The antibody Fv in this study covered a largely hydrophobic surface of a gammaproteobacterial HTH lysR-type domain-containing protein: the face of a helix near the end of the sequence, the loop following it, and the edge of an earlier helix. All structures and binding effects described here were predicted by computation, and none should be read as an experimental finding.

Target sequence: MRNSLPSLNALKTFESVARHLSMTLAGQELHVTPGAISLHIRELERQLGLSLFQRNGRKLALTASGQGYYLLHCFGFQPDT

Starting design: VH: QVQLVQSGAEVKKPGSSVKVSCKASGGTFSGSIVSWVRQAPGQGLEWMGWILTRPPDENYAQKFQGRVIITADESSNTAYMELNSLKSEDTAVYYCAKWSVLPPTPDRPTIVVLMDIWGQGTMVTVSS VL: DIVLTQTPLSLPVSLGDQASISCRSSQSLLDSNGNTNLHWYLQKPGQSPKLLIYKVSNRASGVPDRFSGSGSGTDFTLKISRVEAEDLGVYFCSQVSSSSPPTFGAGTKLELK

This is the structural model for those sequences.
């Protein structure tokens, strides 16, 4: 997989889901349906070849890959450029 | 919970290189960010750089740019730090540390980023 | 790079004392989202650092409530209400910012008188 920057919409969707741990609440924040949020997340995961979220029972959580992706792309963890 | 186990202590001569390993057990590095931090005797902590383990993407502190190489081997669940052109001031304990992202809670509605899990440290002594 | 200045560097105490450790940042750690990633670690002799307080005032799992953190902007404080023997060691503050490498204070050694 290439190291390339994702689209702005994909990052916004991912960041919102990571903060809320809820497709429904992310949809409310971004003014789209939870189904649209879920579709955007699945497409992002497909493009990356990584699972970014997992369910522990009914609770949504970031995977290890999801945490790394958040740090690099949402937090902006680029300390020297 | 993930534990980080580092390779053993090393004694090196000036001008040589050292490669320290950091293996995850009880979990995986895959997709994680791992930093290397060193601590000279009686001194504070100094961040050296980091690697995203999958896909590999690394960044180095300016001080170490050109001398440090940080790599990861996903199949062995191990990260490595190689420091070249060693000098006596490189004598230190070298730690690997895994970054974590803590989820929001009602009392703290924001995500937290920090180095949470640390290896036991590897003493590297550089002496003539 | 963001410089963190800790005072004191050595803090001799008797068991049962209150202890207070200061961390001052060379620039505000309040980001544009209202977040402050200022963390405290305890390093006991011969051990690696362990997370104690994260994001100014949040205790890590298993940390007793005699530890508290406070502060904002550039000035931060770690307090121990009643020092116990297990609390001895070196305390480091640490900052995480998207615009600076992670940095650490020089440490405060909490030791018996």
């Amino acid at each position: 997989m290439r190291n390339s920057l994702p689209s702005l919409n994909a990052l916004k969707t991912f960041e919102s889901v990571a903060r809320h741990l809820s497709m429904t609440l992310a949809g409310q924040e971004l003014h789209v349906t939870p189904g649209a949020i879920s579709l955007h997340i699945r497409e992002l995961e497909r493009q990356l070849g990584l699972s970014l979220f997992q369910r522990n029972g009914r609770k949504l959580a970031l995977t290890a890959s999801g945490q790394g992706y958040y740090l690099l792309h949402c937090f902006g963890f680029q300390p020297d450029t | 919970q993930v534990q980080l186990v580092q390779s053993g202590a090393e004694v090196k001569k000036p001008g040589s290189s050292v490669k320290v390993s950091c293996k995850a057990s009880g979990g995986t590095f895959s997709g994680s960010i791992v930093s290397w931090v060193r601590q000279a005797p009686g001194q504070g902590l100094e961040w050296m750089g980091w690697i995203l383990t999958r896909p590999p993407d690394e960044n180095y502190a300016q001080k170490f740019q050109g001398r440090v190489i940080i790599t990861a081997d996903e199949s062995s669940n191990t990260a490595y730090m190689e420091l070249n052109s060693l000098k006596s001031e490189d004598t230190a304990v070298y730690y690997c540390a895994k970054w974590s992202v803590l989820p929001p809670t009602p009392d703290r509605p924001t995500i937290v980023v920090l180095m949470d899990i640390w290896g036991q440290g590897t003493m590297v002594t550089v002496s003539s | 790079d963001i410089v963190l200045t800790q005072t004191p560097l050595s803090l001799p105490v008797s068991l049962g004392d209150q202890a207070s450790i200061s961390c001052r940042s060379s620039q505000s750690l309040l980001d544009s989202n209202g977040n402050t990633n200022l963390h405290w670690y305890l390093q006991k002799p011969g051990q690696s650092p362990k997370l104690l307080i994260y994001k100014v005032s949040n205790r890590a799992s298993g940390v007793p409530d005699r530890f508290s953190g406070s502060g904002s902007g550039t000035d931060f404080t770690l307090k121990i209400s009643r020092v116990e023997a297990e609390d001895l060691g070196v305390y480091f503050c640490s900052q995480v910012s998207s615009s600076s490498p992670p940095t650490f204070g020089a440490g405060t050694k909490l030791e018996l008188k």

Numbering is sequential along each chain, and antibody residues are marked heavy or light. At the start, heavy I33, W50 and W99 lay against a patch formed by target L71, L72 and F77. Heavy CDR3 reached across target Y70 to A18 and R19, while light CDR3 met target F75, F77 and P79.

The first candidate changed D to E at heavy position 57 and V to L at heavy position 101. The aspartate had grazed target L72; the valine had touched target Q67, Y70 and L71, with a backbone hydrogen bond to Q67. In simulations of the complex, the variant was predicted to bind about as favorably as the starting design. Glutamate settled against L72, while leucine kept the packing but lost the hydrogen bond, so small effects may have cancelled.

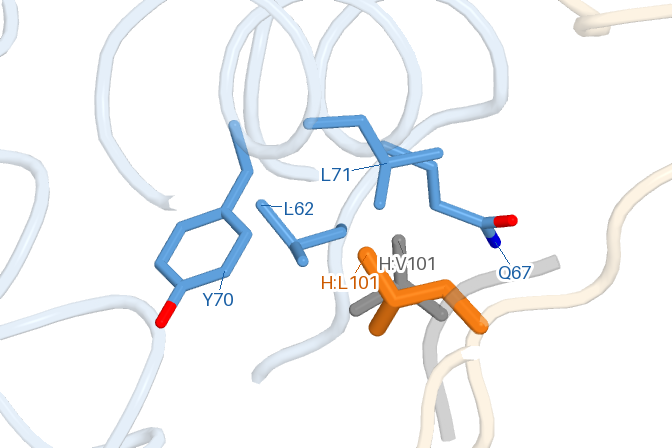
V to L at heavy position 101 is shown beside target Q67, Y70 and L71, with the old side chain gray, the new one orange and target residues blue. These views use one predicted model apiece and draw its polar contacts as dashes; the text follows the consensus of the predictions, so the two can differ.

The second candidate changed I to T at heavy position 111, which had contacted target A18, R19 and Y70, and P to V at light position 101, which had rested on target P79. The prediction flagged little likely change in affinity. Threonine retained only Y70, and valine merely brushed target P79 and D80, suggesting that these outer contacts could be thinned at little cost.

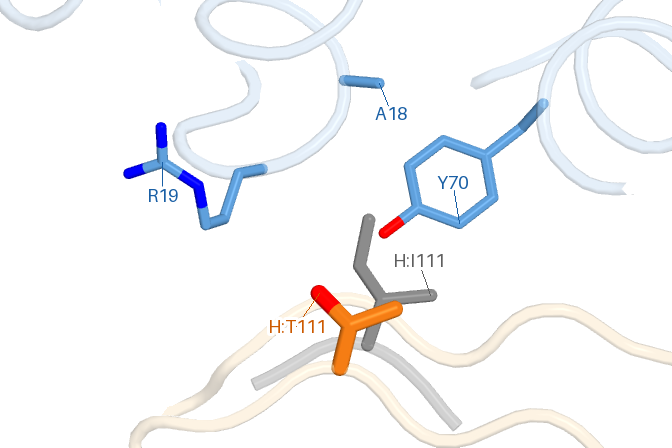
I to T at heavy position 111 is shown beside target A18, R19 and Y70.

Next came D to V at heavy position 57 and S to M at light position 98. The aspartate had skimmed target L72, and the serine target F75, G76 and Q78. Compared with the starting design, the variant was predicted to bind about the same. Valine packed against L72 and methionine against target C74 and F75, but heavy R54 lost its packing on target L50. The added hydrophobic contact brought no evident net benefit.

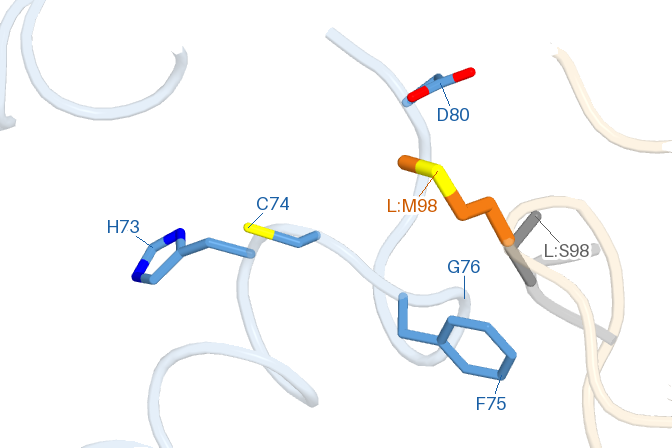
S to M at light position 98 is shown beside target C74, F75 and G76.

The fourth candidate changed P to T at heavy position 55, which had no lasting target contact, and S to G at light position 97, which had grazed target F75. In simulations, it was predicted to bind less favorably than the starting design. No reliable binding arrangement emerged, so contacts could not explain the loss, although both substitutions could have loosened their loops.

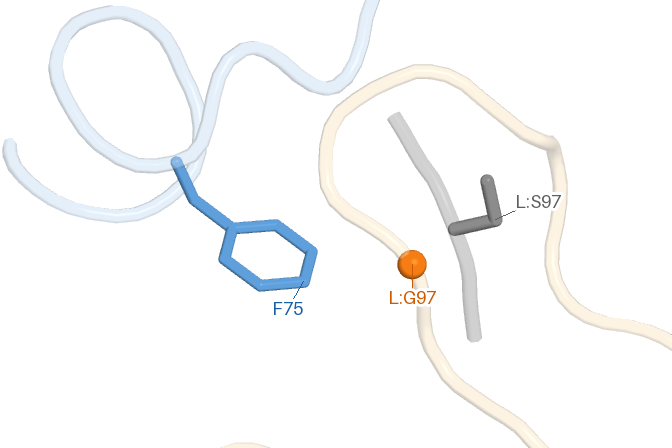
S to G at light position 97 is shown beside target F75.

The fifth candidate changed I to L at heavy position 111, which had lain against target A18, R19 and Y70, and S to T at light position 98, which had skimmed target F75, G76 and Q78. The pair was flagged as probably neutral for predicted affinity. Leucine kept the same partners and threonine packed against G76, while heavy V101 lost its packing against target L71. These conservative changes apparently just redistributed the contacts.

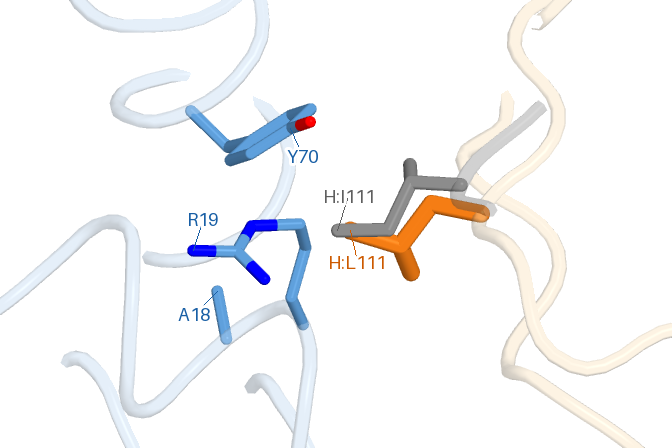
I to L at heavy position 111 is shown beside target A18, R19 and Y70.

The sixth candidate changed G to E at heavy position 31, which had brushed target A64, S65 and G68, and S to P at light position 97, at the edge of target F75. Against the starting design, it was predicted to bind more weakly. The antibody could not be placed with confidence. Replacing glycine and introducing proline both restrict the backbone, so either might have distorted a loop.

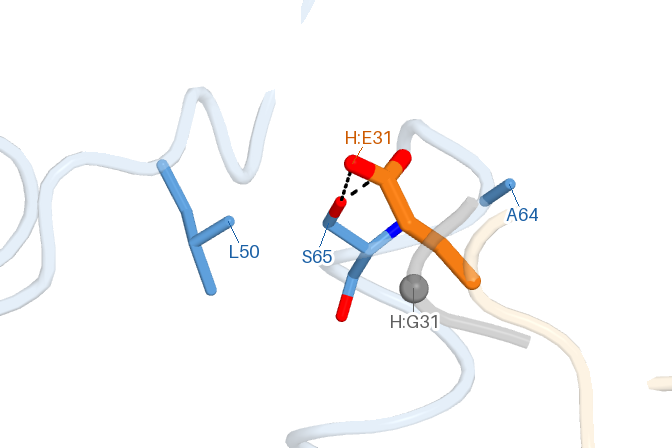
G to E at heavy position 31 is shown beside target L50, A64 and S65.

A single substitution followed, V to I at light position 96, where valine had packed against target F75. The simulated variant was expected to bind about as favorably as the starting design. Isoleucine kept that contact and heavy W47 gained one with target F77, so the site seemed to accommodate an extra carbon without rewarding it.

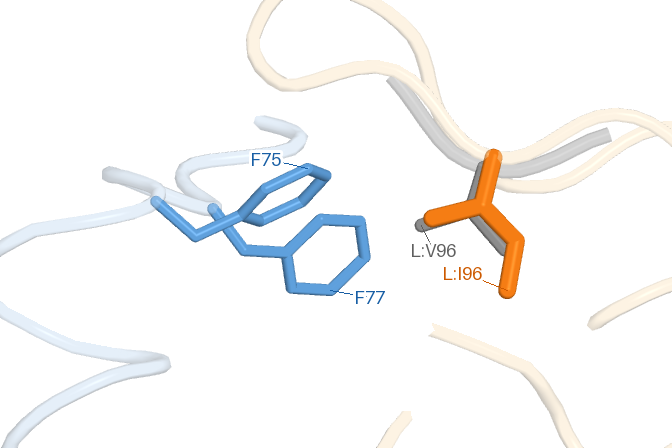
V to I at light position 96 is shown beside target F75 and F77.

The eighth candidate changed V to N at heavy position 113, which had sat against target L71 and F75. The prediction flagged a possible affinity loss. No dependable complex was obtained, but a polar amide would plausibly fit poorly here, since leucine and phenylalanine side chains cannot replace its hydrogen bonds to water.

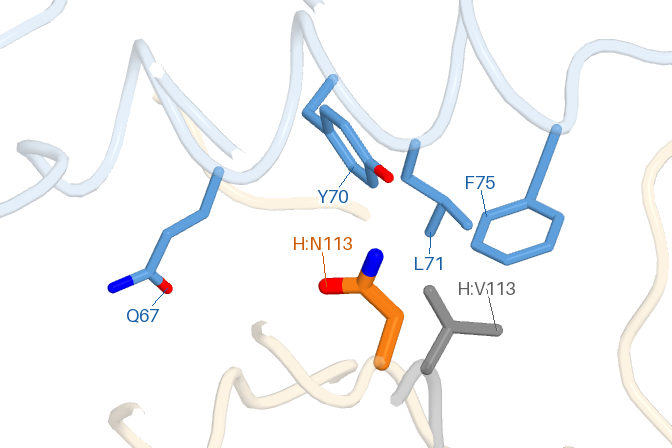
V to N at heavy position 113 is shown beside target Y70, L71 and F75.

The ninth candidate changed S to E at heavy position 32, which had grazed target A64, and P to E at heavy position 55, which had no steady partner. Relative to the starting design, predicted binding was weaker. Its placement was too uncertain to reveal contacts; added negative charge and the loss of proline's rigidity were both possible causes.

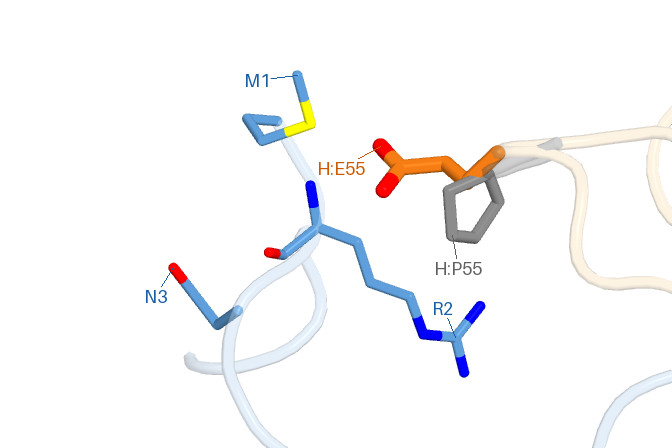
P to E at heavy position 55 is shown with target M1, R2 and N3.

The tenth candidate changed L to F at heavy position 52, which had covered target G68 and L72, and P to N at light position 101, which had rested on target P79. In simulations, its predicted binding roughly matched that of the starting design. Phenylalanine kept leucine's partners, while asparagine only brushed target D80 and T81. The larger ring apparently found nothing new to grip.

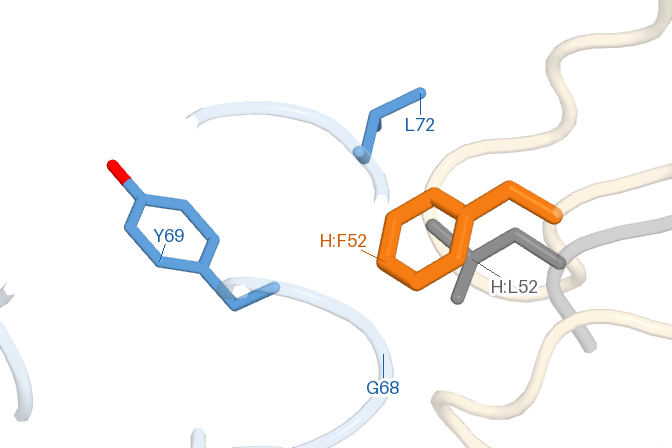
L to F at heavy position 52 is shown beside target G68, Y69 and L72.

The eleventh candidate changed S to Y at heavy position 30, which had skimmed target A64 and S65, and P to T at heavy position 56, which had no stable contact. Predicted affinity was flagged as essentially unchanged. Tyrosine made only glancing contacts with target L50, A64 and S65, and threonine found no steady partner, consistent with peripheral positions. The starting design remained the best design so far.

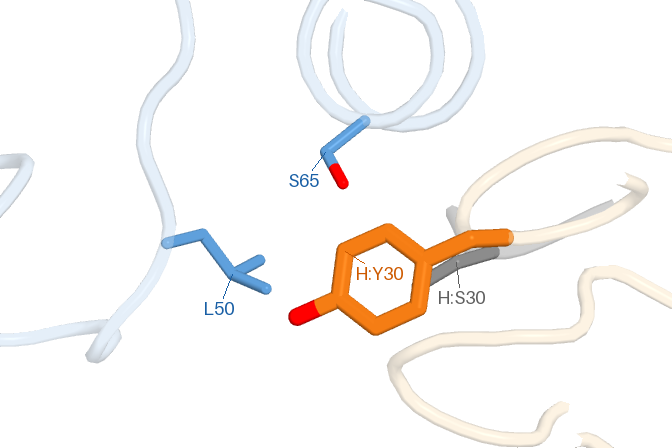
S to Y at heavy position 30 is shown beside target L50 and S65.

The twelfth candidate combined I to L at heavy position 111, which had contacted target A18, R19 and Y70, with S to G at light position 100, which had grazed target P79. Against the starting design, it was predicted to bind more tightly, and both substitutions were carried forward. Leucine kept the same contacts. Light G100 and S98 each formed a backbone-to-backbone hydrogen bond with target Q78, and heavy N59 gained packing against target D80. Glycine may have let light CDR3 bend toward the target loop. The leucine's earlier appearance in a neutral pair supported that reading, although glycine was never tested alone.

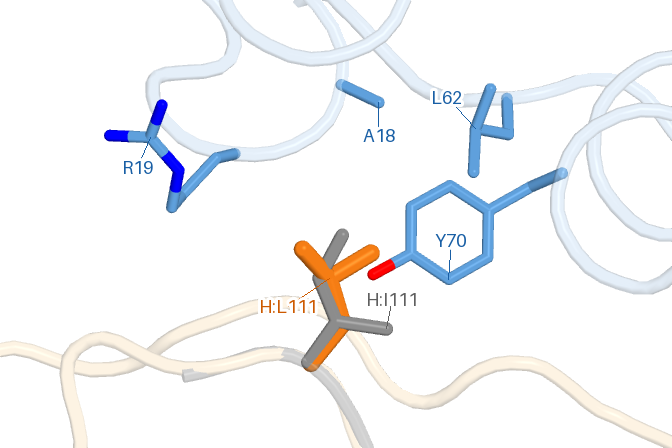
I to L at heavy position 111 is shown beside target A18, R19, L62 and Y70.

On this background, the next candidate changed V to Y at light position 96, which had packed against target F75, and S to D at light position 97, which had brushed target F75 and F77. In simulations, it was predicted to bind less favorably than the best design so far. The antibody sat differently: tyrosine grazed target A64, while aspartate packed against target T63 and A64 and hydrogen-bonded to the A64 and S65 backbone and the S65 side chain. Bulk or charge beside F75 may have disrupted the original fit, at a cost the new bonds did not repay.

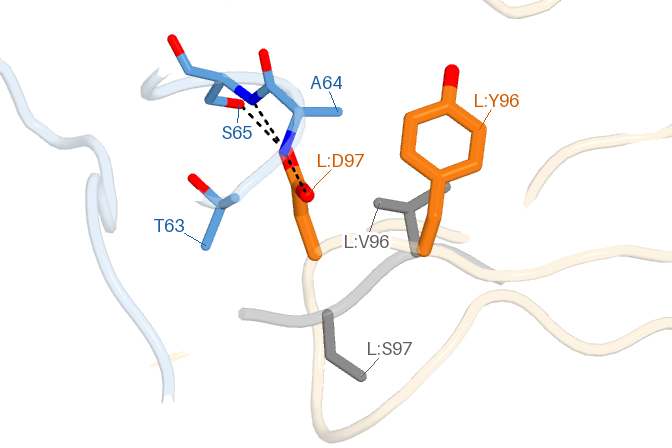
V to Y at light position 96 and S to D at light position 97 are shown beside target T63, A64 and S65, with the old binder laid onto the new pose.

The fourteenth candidate changed V to P at heavy position 113, where valine had touched target L71 and F75. The prediction flagged a large affinity gain, and this became the best design so far. Proline packed against F75 alone, so added contact could not explain the result. Its ring may have held heavy CDR3 in a shape suited to binding while, unlike asparagine, keeping the site nonpolar.

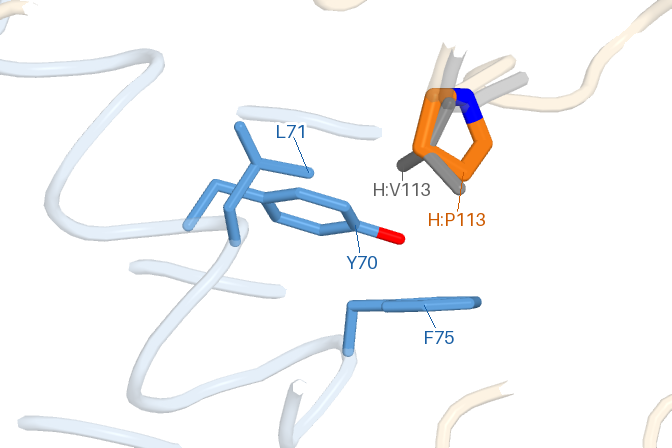
V to P at heavy position 113 is shown beside target Y70, L71 and F75.

The fifteenth candidate changed S to Y at both heavy position 30, which had skimmed target A64 and S65, and light position 97, which had skimmed target F75 and F77. It and the best design so far were predicted to bind about equally, and it was set aside. Heavy Y30 made a backbone hydrogen bond to S65, light Y97 kept the same faint contacts, and heavy P113 reached target L71. Neither tyrosine ring seemed to find a pocket.

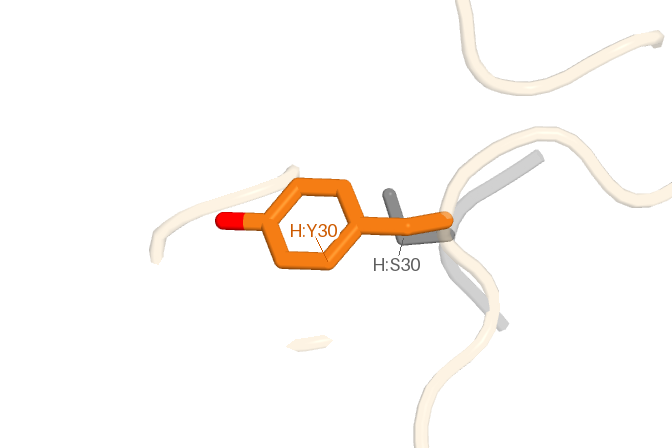
S to Y at heavy position 30 is shown, with no target residue near enough to draw.

The sixteenth candidate changed P to R at light position 101, which had grazed target P79, and P to S at light position 102, which had packed against target F77. In simulations, it was expected to bind about as favorably as the best design so far, and it was not kept. Neither new residue held a target contact. Heavy I33 traded target G68 for F77 and heavy D57 hydrogen-bonded to target Q78, while heavy W47 lost target P79 and light S98 lost target F75. The gains may have balanced the losses.

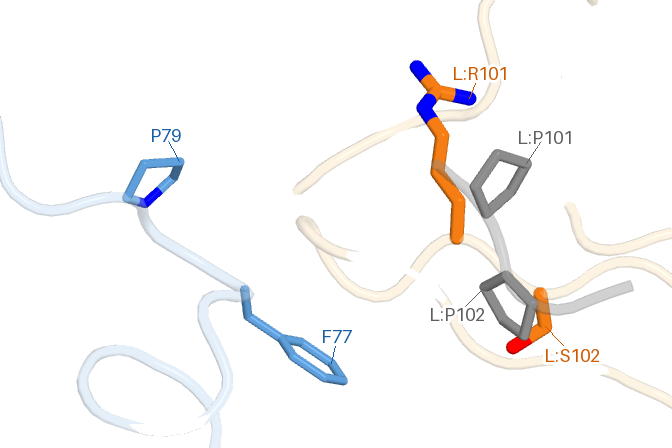
P to R at light position 101 and P to S at light position 102 are shown beside target F77 and P79.

The seventeenth candidate changed L to I at heavy position 102, which had no steady target contact, and G to N at light position 100, whose backbone had hydrogen-bonded to that of target Q78. The prediction flagged a possible affinity gain over the best design so far, and both substitutions were kept. Isoleucine still had no steady partner, asparagine lost the hydrogen bond and only brushed target P79, and heavy I33 lost target G68. Contacts therefore did not explain the gain. Asparagine, like glycine, adopts backbone angles less accessible to serine, and isoleucine may have stiffened heavy CDR3, but neither effect was isolated.

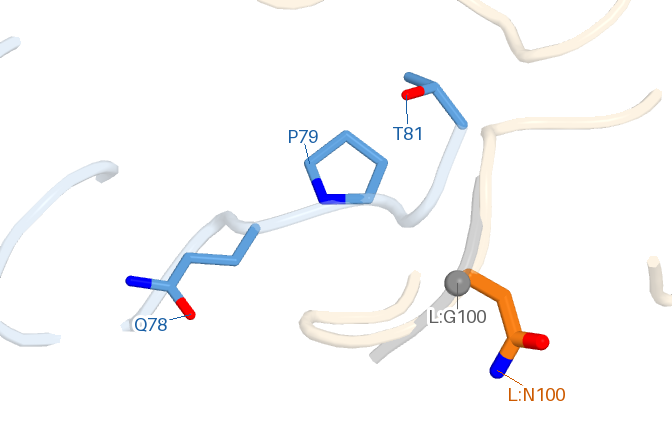
G to N at light position 100 is shown beside target Q78, P79 and T81.

This candidate was the best overall, with a confidently modelled interface and far better predicted binding than the start. It carried L to I at heavy position 102, I to L at heavy position 111, V to P at heavy position 113 and S to N at light position 100.

Final design: VH: QVQLVQSGAEVKKPGSSVKVSCKASGGTFSGSIVSWVRQAPGQGLEWMGWILTRPPDENYAQKFQGRVIITADESSNTAYMELNSLKSEDTAVYYCAKWSVIPPTPDRPTLVPLMDIWGQGTMVTVSS VL: DIVLTQTPLSLPVSLGDQASISCRSSQSLLDSNGNTNLHWYLQKPGQSPKLLIYKVSNRASGVPDRFSGSGSGTDFTLKISRVEAEDLGVYFCSQVSSSNPPTFGAGTKLELK

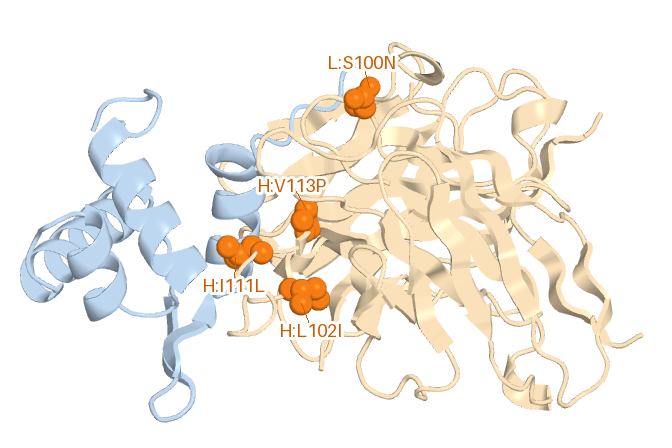
The final complex is shown with the target pale blue, the antibody pale orange and the side chains that differ from the start as orange spheres.

The predictions favored a nonpolar cover over target L71, L72, F75 and F77, supplied by aromatic heavy W50 and W99, aliphatic heavy I33 and light V96, and proline at heavy position 113, the clearest single improvement. Nonpolar heavy V101, P104 and L111 extended that cover toward target Y70 and R19. Hydrogen bonds lined the rim, joining heavy S30, R54, Y60 and V101 to target S65, G49, T81 and Q67 respectively, and the light S98 backbone to target Q78. The better designs also had a turn-forming glycine or asparagine at light position 100.

Extra bulk at the edges brought little predicted benefit. The predictions disfavored polar asparagine at heavy position 113 and, less certainly because the substitutions came in pairs, tyrosine at light position 96, glycine, proline or aspartate at light position 97, glutamate at heavy position 31 or 32, and loss of heavy P55. Overall, they appeared to favor loop shapes that supported the existing hydrophobic fit over simply adding contacts.